Recognition of an archaeal histone domain by an antibody Fv

A helical surface that mixes exposed hydrocarbon with charged groups poses a double problem: a binder must cover the nonpolar side chains while replacing any hydrogen bonds to water that it takes from their polar neighbours. The surface here belongs to an archaeal transcription factor CBF/NF-Y/archaeal histone domain-containing protein. All structures and binding outcomes below come from computation rather than experiment.

Target sequence: MPEIILSSQAERILREKGAKRVSKKGAKMFALAIQDFGSGIADFVVFIAKQAKKKTILKKDVESVVAQIEKKKQRFGLN

Starting Fv: VH: QVQLVQSGAEVRKPGASVKVSCKASGDGFSIHNLSWVRQAPGQGLEWMGGILPALGLTNYAQAFQGRVTITANESTSTAYMELSSLRSEDTAIYYCARRGFLKSELLYWGAGTLVTVSS VL: DIQMTQSPSTLSASIGDRVTITCRASEGIRDNLAWYQQKPGKAPKLLIYKASTLQSGAPSRFSGSGSGTDFTLTISSLQPDDFATYYCQQSLPYPYTFGGGTKLEIK

Predicted structure:
């Protein structure tokens, strides 16, 4: 899998959270983990745009997915 | 190492509903997309929908929109698929399948659950 | 929806044969194509992903090729364990769609 999230940007996030030292392999593994999770979310974003027959991912398409995520966090145990 | 264990075979009458479970062992249940795929006797594979459990994101194939509901319980690492208003054409084996790390493809598969719809 | 057209639907072949199965997508999918093997009474098993990458544990006699709309699965020397049904699948974002399958039988 090509590296889509740069290891250097993943390292920046770790340092912002207080890491003093970050190995090359550590930064790369964190970048891959971010990429893995983000790719899962991207499937839903692209699906919404595709159902609306759009060729461009708009801010509102991403916001729709974010709203679904936030709705889950607020719900009390509904089936 | 991920294993998906599905609930047992079901028999239903037309018009009823069925709920199939899929329990995952191993890591990554909550953060990896899980799909439901069915196979009618002698037929090919048909994707029904998917879920990303940690975020509650779901999507459904158009043919099943309004009849299928996919849910997950993160504390038990179990996904569920409920299909309502059953018809004889819904007789099929229903599989759960999960993508792998950094893959979109369905790497881990349950053994399938036979649902028979007959009068 | 992207339609996947798979051919042939049934293929009879002898042990040792070179076997080729084809899959065509209704629109370009770049290399986003997977191949699955399914034996009777069993779940499908991922064989090849990204058109040409062999899944860990799959036998090296299997190979995949193609990009865009036209794809092939090749078995270089058919073995008894290879008699199964094979499905292609476009692995772009949803909805996932599968080819109709190719049943590989002993001649």
């Amino acid at each position: 899998m090509p590296e889509i999230i740069l290891s250097s940007q993943a390292e920046r996030i770790l340092r912002e959270k207080g890491a003093k030292r970050v190995s090359k392999k550590g930064a790369k593994m964190f970048a891959l983990a971010i990429q893995d999770f983000g790719s899962g979310i991207a499937d839903f974003v692209v699906f919404i745009a595709k159902q609306a027959k759009k060729k461009t991912i708009l801010k509102k398409d991403v916001e729709s997915v974010v709203a679904q995520i936030e709705k889950k966090k607020q719900r009390f145990g509904l089936n | 190492q991920v294993q998906l264990v599905q609930s047992g075979a079901e028999v239903r009458k037309p018009g009823a509903s069925v709920k199939v479970s899929c329990k995952a062992s191993g890591d990554g249940f909550s953060i990896h997309n899980l799909s439901w795929v069915r196979q009618a006797p002698g037929q090919g594979l048909e994707w029904m929908g998917g879920i990303l459990p940690a975020l509650g994101l779901t999507n459904y194939a158009q043919a099943f929109q309004g009849r299928v509901t996919i849910t997950a319980n993160e504390s038990t690492s179990t996904a569920y698929m409920e299909l309502s208003s059953l018809r004889s054409e819904d007789t099929a084996i229903y599989y759960c399948a999960r993508r792998g790390f950094l893959k979109s493809e369905l790497l881990y598969w349950g053994a399938g659950t036979l649902v028979t719809v007959s009068s | 929806d992207i339609q996947m057209t798979q051919s042939p639907s049934t293929l009879s072949a002898s042990i040792g044969d070179r076997v080729t199965i084809t899959c065509r997508a209704s629109e370009g999918i770049r290399d986003n194509l997977a191949w699955y093997q399914q034996k009777p009474g069993k779940a499908p098993k991922l064989l090849i992903y990204k058109a040409s990458t062999l899944q860990s544990g799959a036998p090296s006699r299997f190979s995949g090729s193609g990009s865009g709309t036209d794809f092939t699965l090749t078995i270089s020397s058919l073995q008894p364990d290879d008699f199964a049904t094979y499905y292609c699948q476009q692995s772009l974002p949803y909805p996932y769609t599968f080819g109709g399958g190719t049943k590989l039988e002993i001649k």

Numbering is sequential along each chain, and residues not assigned to the heavy or light chain belong to the target. Each variant is built on the best design so far, the incumbent.

Following heavy-chain Thr58→Tyr, the Fv is predicted to bind about as strongly as before. The threonine in CDR-H2 only grazes Phe44 and Gln68, and the tyrosine only grazes Phe44, so the added ring finds little to cover.

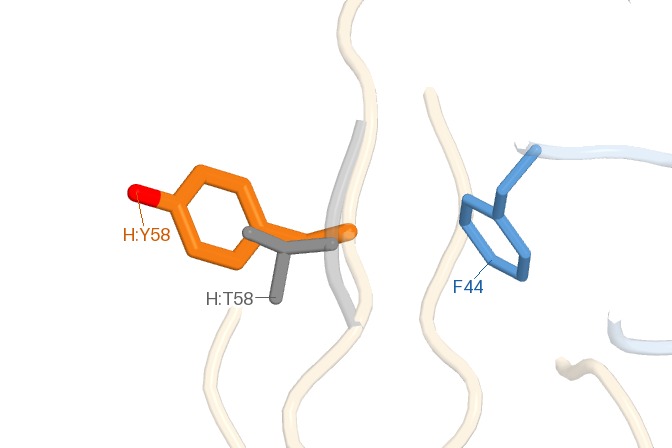
Heavy-chain Thr58→Tyr beside Phe44, with the old side chain gray, the new one orange and the target blue. These views use one predicted model apiece and draw its polar contacts as dashes; the description keeps to bonds found in a majority of the models.

According to the prediction, the heavy-chain Asn59→Gly variant binds better than the incumbent, and it takes over. This CDR-H2 position gives up most of its packing against Phe44 and Phe47, and light-chain Pro93 leaves Val46. In exchange, heavy-chain Trp47 reaches Phe47, heavy-chain Leu57 reaches Ile41, and the heavy-chain Tyr60 backbone hydrogen-bonds to Gln51. Removing the side chain probably lets its neighbours settle closer.

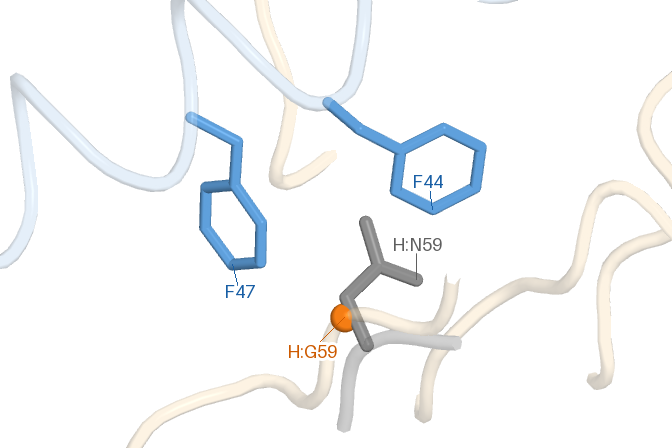
Heavy-chain Asn59→Gly with Phe44 and Phe47.

The computed affinity for heavy-chain Gly56→Gln + Phe101→Trp shows no real departure from the incumbent. The glutamine packs against Lys72 and Phe76, with a backbone hydrogen bond to Lys72. In CDR-H3, the tryptophan adds Ala33 to the phenylalanine's contacts with Met29, Leu32 and Asp36. Heavy-chain Leu57 loses Ile41, however, which may offset these additions.

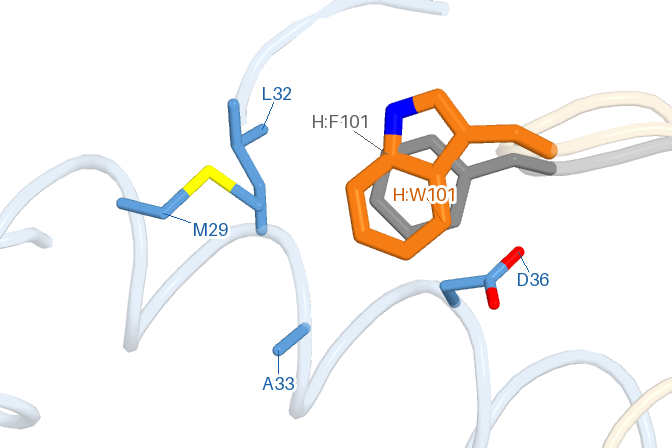
Heavy-chain Phe101→Trp with Met29, Leu32, Ala33 and Asp36.

The Fv bearing heavy-chain Ala54→Tyr is expected to hold the target less well than the incumbent. The alanine merely brushes Lys72, whereas the tyrosine bonds to it through the backbone and lies against Phe37. Heavy-chain Leu52 loses Phe37, suggesting that the ring displaces a better-fitting neighbour.

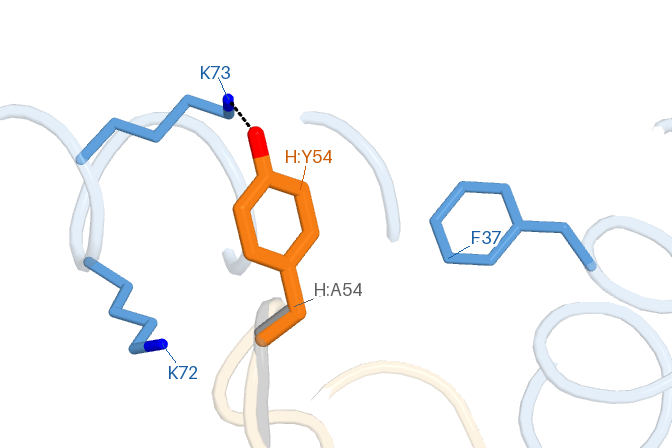
Heavy-chain Ala54→Tyr with Phe37, Lys72 and Lys73.

For heavy-chain Leu57→Ile + Arg99→Tyr, the prediction is a loss of affinity. The leucine spans Ile41, Phe44, Val65, Gln68 and Ile69, while its isomer keeps only Phe44 and Val65. In CDR-H3, the arginine's salt bridge and hydrogen bond to Asp36 give way to a tyrosine hydrogen bond to Asp43. Either replacement could be responsible.

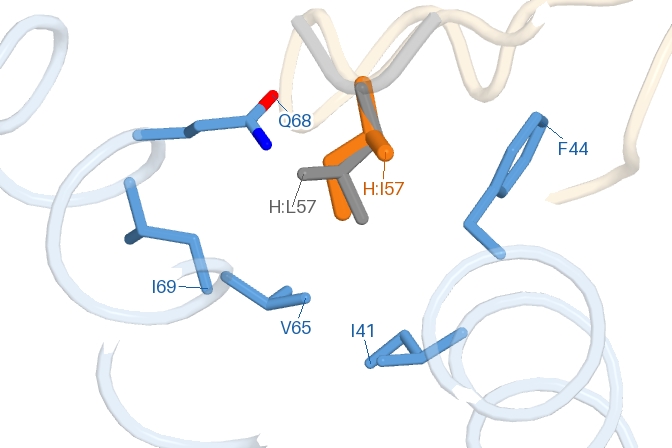
Heavy-chain Leu57→Ile with Ile41, Phe44, Val65, Gln68 and Ile69.

After heavy-chain Leu57→Pro, modelled binding is weaker. Proline retains Phe44, Val65 and Ile69 but loses Ile41 and Gln68, and heavy-chain Leu52 slips off Phe37. Its compact ring apparently lacks the reach of leucine.

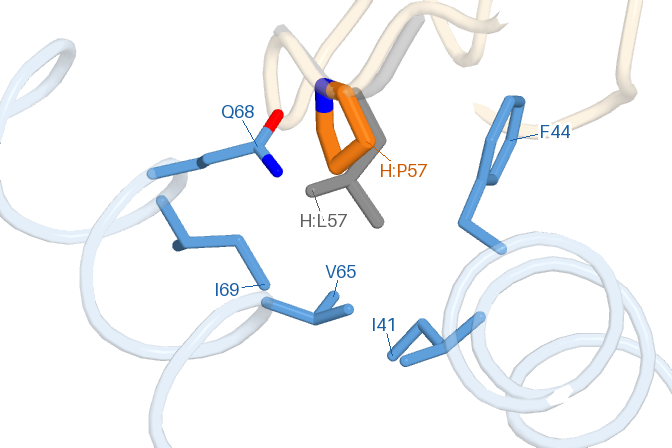
Heavy-chain Leu57→Pro with Ile41, Phe44, Val65, Gln68 and Ile69.

The heavy-chain Leu55→Val + light-chain Tyr96→Phe variant is predicted to bind better and becomes the incumbent. The valine in CDR-H2 keeps Ile69 but releases Phe37 and Ile41, while heavy-chain Leu52 gains Gly40. Neither ring at light-chain position 96, in CDR-L3, touches the target steadily. The contacts do not readily explain the gain or assign it to either replacement.

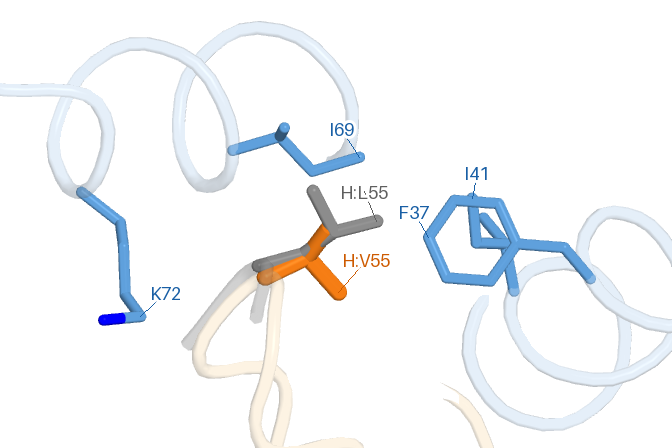
Heavy-chain Leu55→Val with Phe37, Ile41, Ile69 and Lys72.

With light-chain Pro95→Tyr, computed affinity declines from that of the incumbent. The proline rests against Phe47, which the larger tyrosine scarcely reaches. Heavy-chain Leu57 also loses Ile41, and new heavy-chain backbone bonds to Lys72 do not appear to compensate. Proline may be holding CDR-L3 in a useful shape.

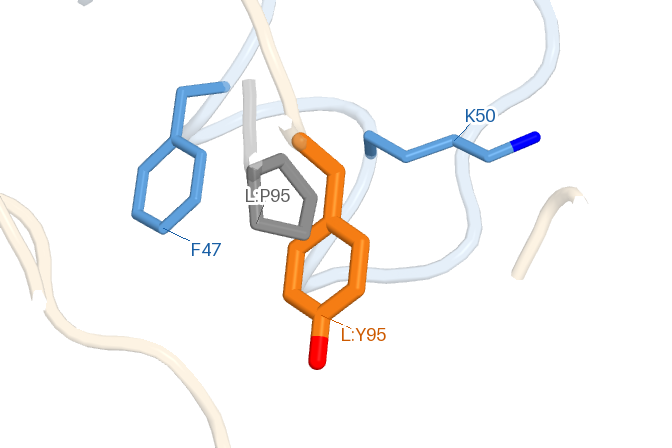
Light-chain Pro95→Tyr with Phe47 and Lys50.

The Fv carrying heavy-chain Ile51→Met is expected to bind about as well as the incumbent, which stays. Both side chains lie at the fringe of Phe44, and a new contact between heavy-chain Val55 and Phe37 makes no evident difference.

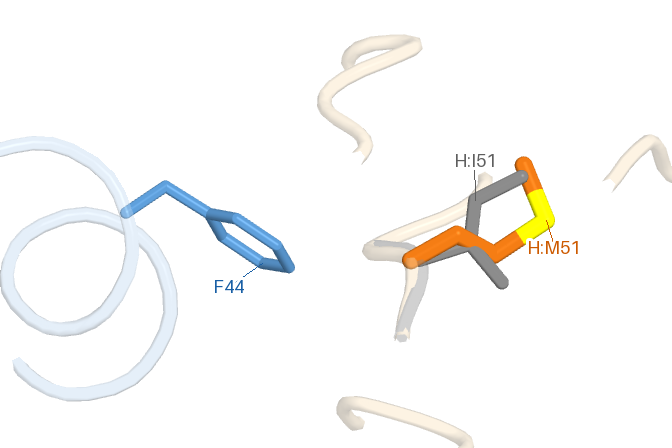
Heavy-chain Ile51→Met beside Phe44.

The prediction for heavy-chain Arg99→His + light-chain Tyr94→Asp is a large loss. No reliable pose emerges, so the new contacts are unknown. Histidine is shorter than the arginine that pairs with Asp36, and mostly neutral. Aspartate would put a negative charge where the CDR-L3 tyrosine covers Asp43, Phe44 and Phe47. Both are plausible liabilities.

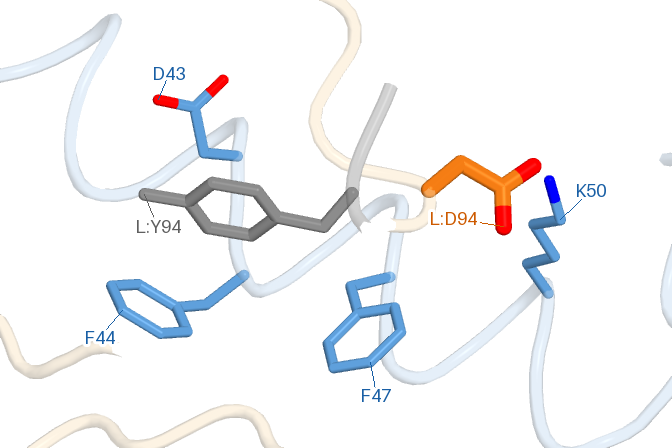
Light-chain Tyr94→Asp, laid onto the earlier design's pose, with Asp43, Phe44, Phe47 and Lys50.

Following heavy-chain Leu57→Phe, the Fv is predicted to bind more weakly. The ring meets Phe44, Val65 and Gln68 but misses Ile41 and Ile69, and heavy-chain Leu52 loses Gly40. Together with the isoleucine and proline variants, this suggests that the patch selects for leucine's shape as well as its hydrophobicity.

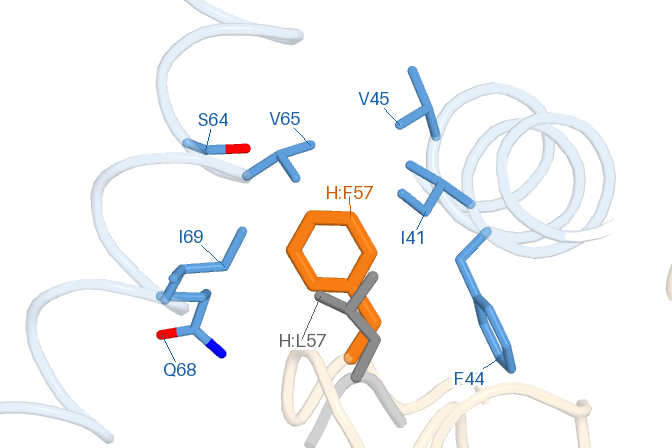
Heavy-chain Leu57→Phe with Ile41, Phe44, Val65, Gln68 and Ile69.

According to the model, the light-chain Leu92→Phe variant binds much as the incumbent does and is not retained. A glancing contact with Asp43 becomes packing against Val46, which seems to add little at this edge of the site.

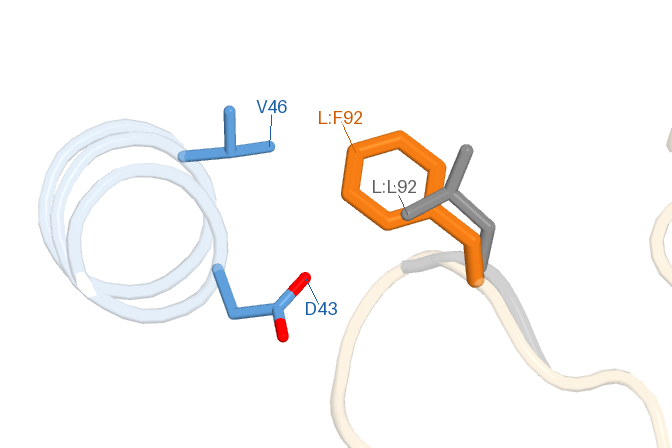
Light-chain Leu92→Phe with Asp43 and Val46.

Computed affinity for heavy-chain Val55→Tyr + light-chain Tyr94→Met falls far below the incumbent's. The new tyrosine adds Ile41 to Ile69, and the methionine keeps Asp43, Phe44 and Phe47. Nearby, however, heavy-chain Asn33 loses its packing and hydrogen bond at Gly40, and heavy-chain Leu52 loses Phe37. The pair probably disturbs how the adjacent loops sit.

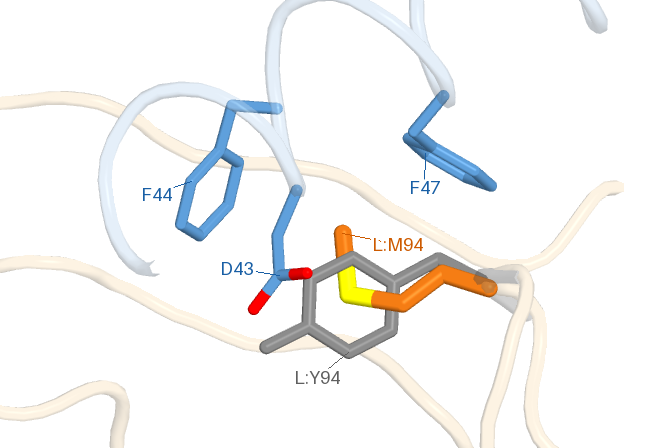
Light-chain Tyr94→Met with Asp43, Phe44 and Phe47.

The Fv bearing heavy-chain Asn33→Ser + light-chain Pro95→Leu is expected to bind far less well than the incumbent. In CDR-H1, the asparagine lies against Gly40 and hydrogen-bonds to its backbone and to Asp43; the shorter serine only skims Phe44. The leucine abandons Phe47 for a faint contact with Lys50. Polar and nonpolar contacts disappear together, so their shares cannot be separated.

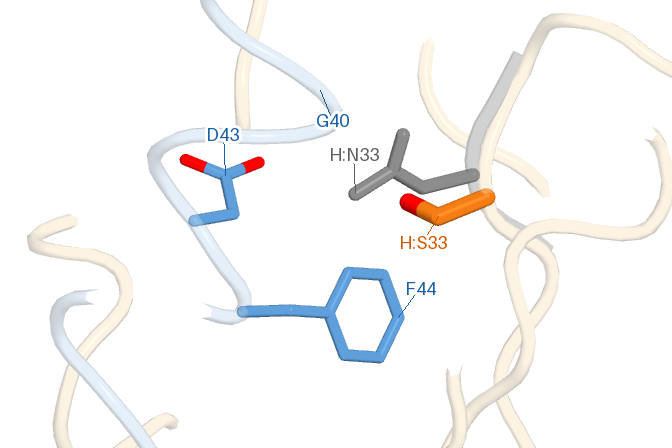
Heavy-chain Asn33→Ser with Gly40, Asp43 and Phe44.

For heavy-chain Val55→Thr, the prediction is a gain, and this variant becomes the incumbent. Threonine packs against Phe37 and Ile41 as well as Ile69, with no hydrogen bond to the target apparent. The original leucine touched the same residues, so coverage is an incomplete explanation; a small branched side chain may simply fit this loop better.

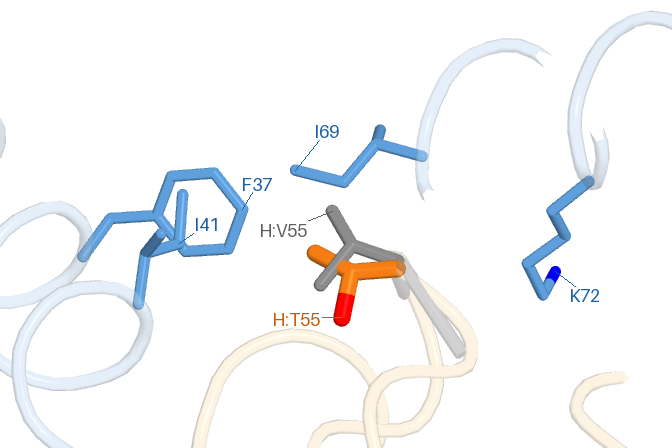
Heavy-chain Val55→Thr with Phe37, Ile41, Ile69 and Lys72.

After light-chain Tyr94→Met alone, modelled binding is weaker. Asp43, Phe44 and Phe47 all remain in contact, but a flexible thioether presumably matches the phenyl rings less well than a flat aromatic does. The decline is smaller than when heavy-chain Val55→Tyr accompanied it, hinting that the bulky tyrosine carried its own cost.

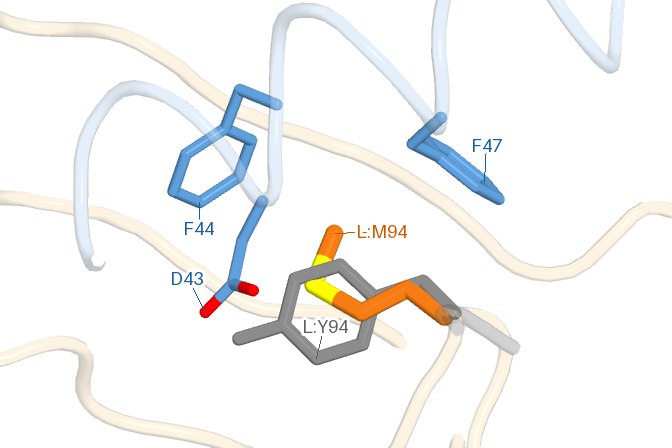
Light-chain Tyr94→Met, as a single replacement, with Asp43, Phe44 and Phe47.

The heavy-chain Asn33→Tyr variant is predicted to bind far worse than the incumbent. The hydrogen bonds to Gly40 and Asp43 vanish, heavy-chain Leu52 and light-chain Tyr94 both lose Phe44, and heavy-chain Thr55 loses Ile41. Glycine lets a partner approach the helix backbone closely, and asparagine seems sized for that approach, with serine too short and tyrosine too bulky.

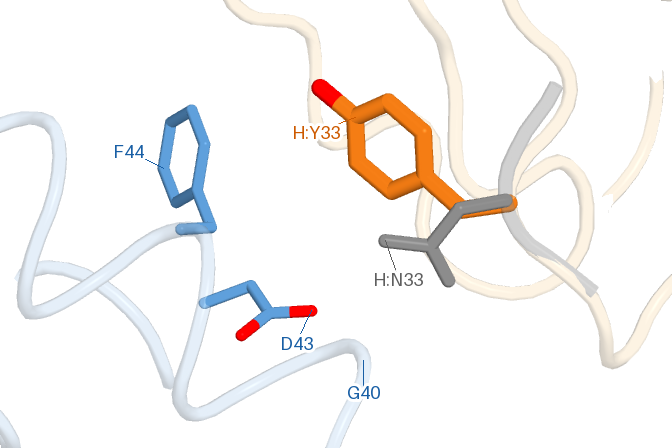
Heavy-chain Asn33→Tyr with Gly40, Asp43 and Phe44.

With heavy-chain Leu52→Glu + Leu57→Phe, computed affinity drops far below the incumbent's. The glutamate in CDR-H2 keeps Ile41 and Phe44 but loses Phe37 and Gly40. The phenylalanine gains Ile48 and again misses Ile41 and Ile69. Since it produced a smaller decline alone, on an earlier incumbent, a carboxylate pressed against hydrocarbon probably adds to the penalty.

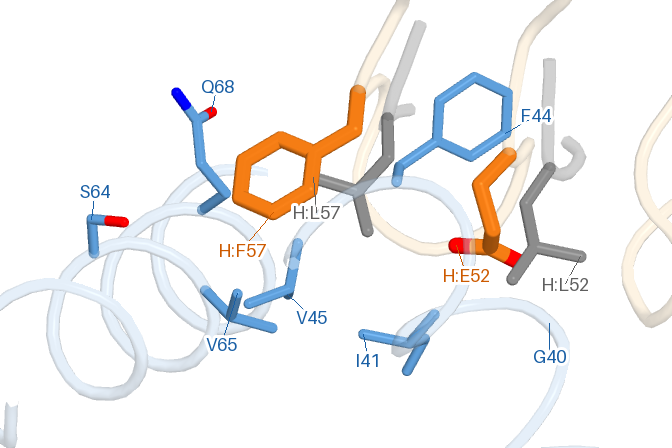
Heavy-chain Leu52→Glu + Leu57→Phe with Gly40, Ile41, Phe44, Val65 and Gln68.

The best design overall carries heavy-chain Leu55→Thr + Asn59→Gly + light-chain Tyr96→Phe. It is predicted to bind far better than the starting Fv, with a confidently modelled interface.

Final Fv: VH: QVQLVQSGAEVRKPGASVKVSCKASGDGFSIHNLSWVRQAPGQGLEWMGGILPATGLTGYAQAFQGRVTITANESTSTAYMELSSLRSEDTAIYYCARRGFLKSELLYWGAGTLVTVSS VL: DIQMTQSPSTLSASIGDRVTITCRASEGIRDNLAWYQQKPGKAPKLLIYKASTLQSGAPSRFSGSGSGTDFTLTISSLQPDDFATYYCQQSLPYPFTFGGGTKLEIK

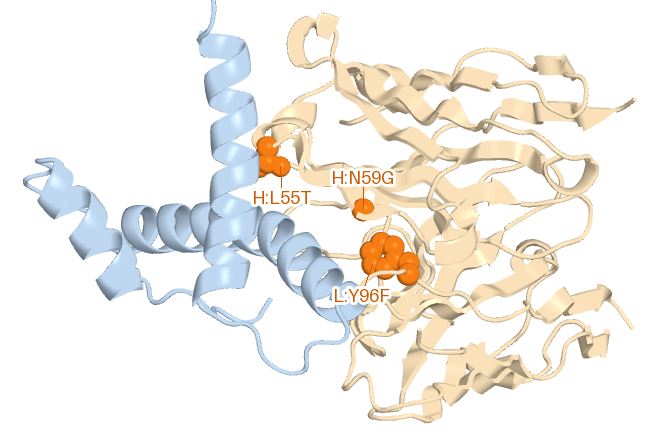
The final complex, with the target pale blue, the Fv pale orange and the side chains that differ from the start as orange spheres.

The predictions favor a binder that covers Phe37, Ile41, Phe44, Val65 and Ile69 with closely fitted side chains: leucines at heavy-chain positions 52 and 57, and a small threonine at 55. Glycine at heavy-chain position 59 appears to leave room for heavy-chain Trp47 to join light-chain Tyr94 and Pro95 around Phe47. The polar groups are best met by heavy-chain Asn33 at Gly40 and Asp43, and probably by heavy-chain Arg99 at Asp36, although that arginine is never replaced alone. Heavy-chain Phe101 and Leu102 extend the cover over Leu32, and heavy-chain Glu74 pairs with Lys72.

The same predictions discourage charge against the nonpolar patch, large rings at heavy-chain positions 33, 54 and 57 and probably 55, and loss of the light-chain tyrosine or proline beside Phe47. Extra bulk at the rim brings no computed benefit. What this target appears to reward is side chains that fit without displacing their neighbours.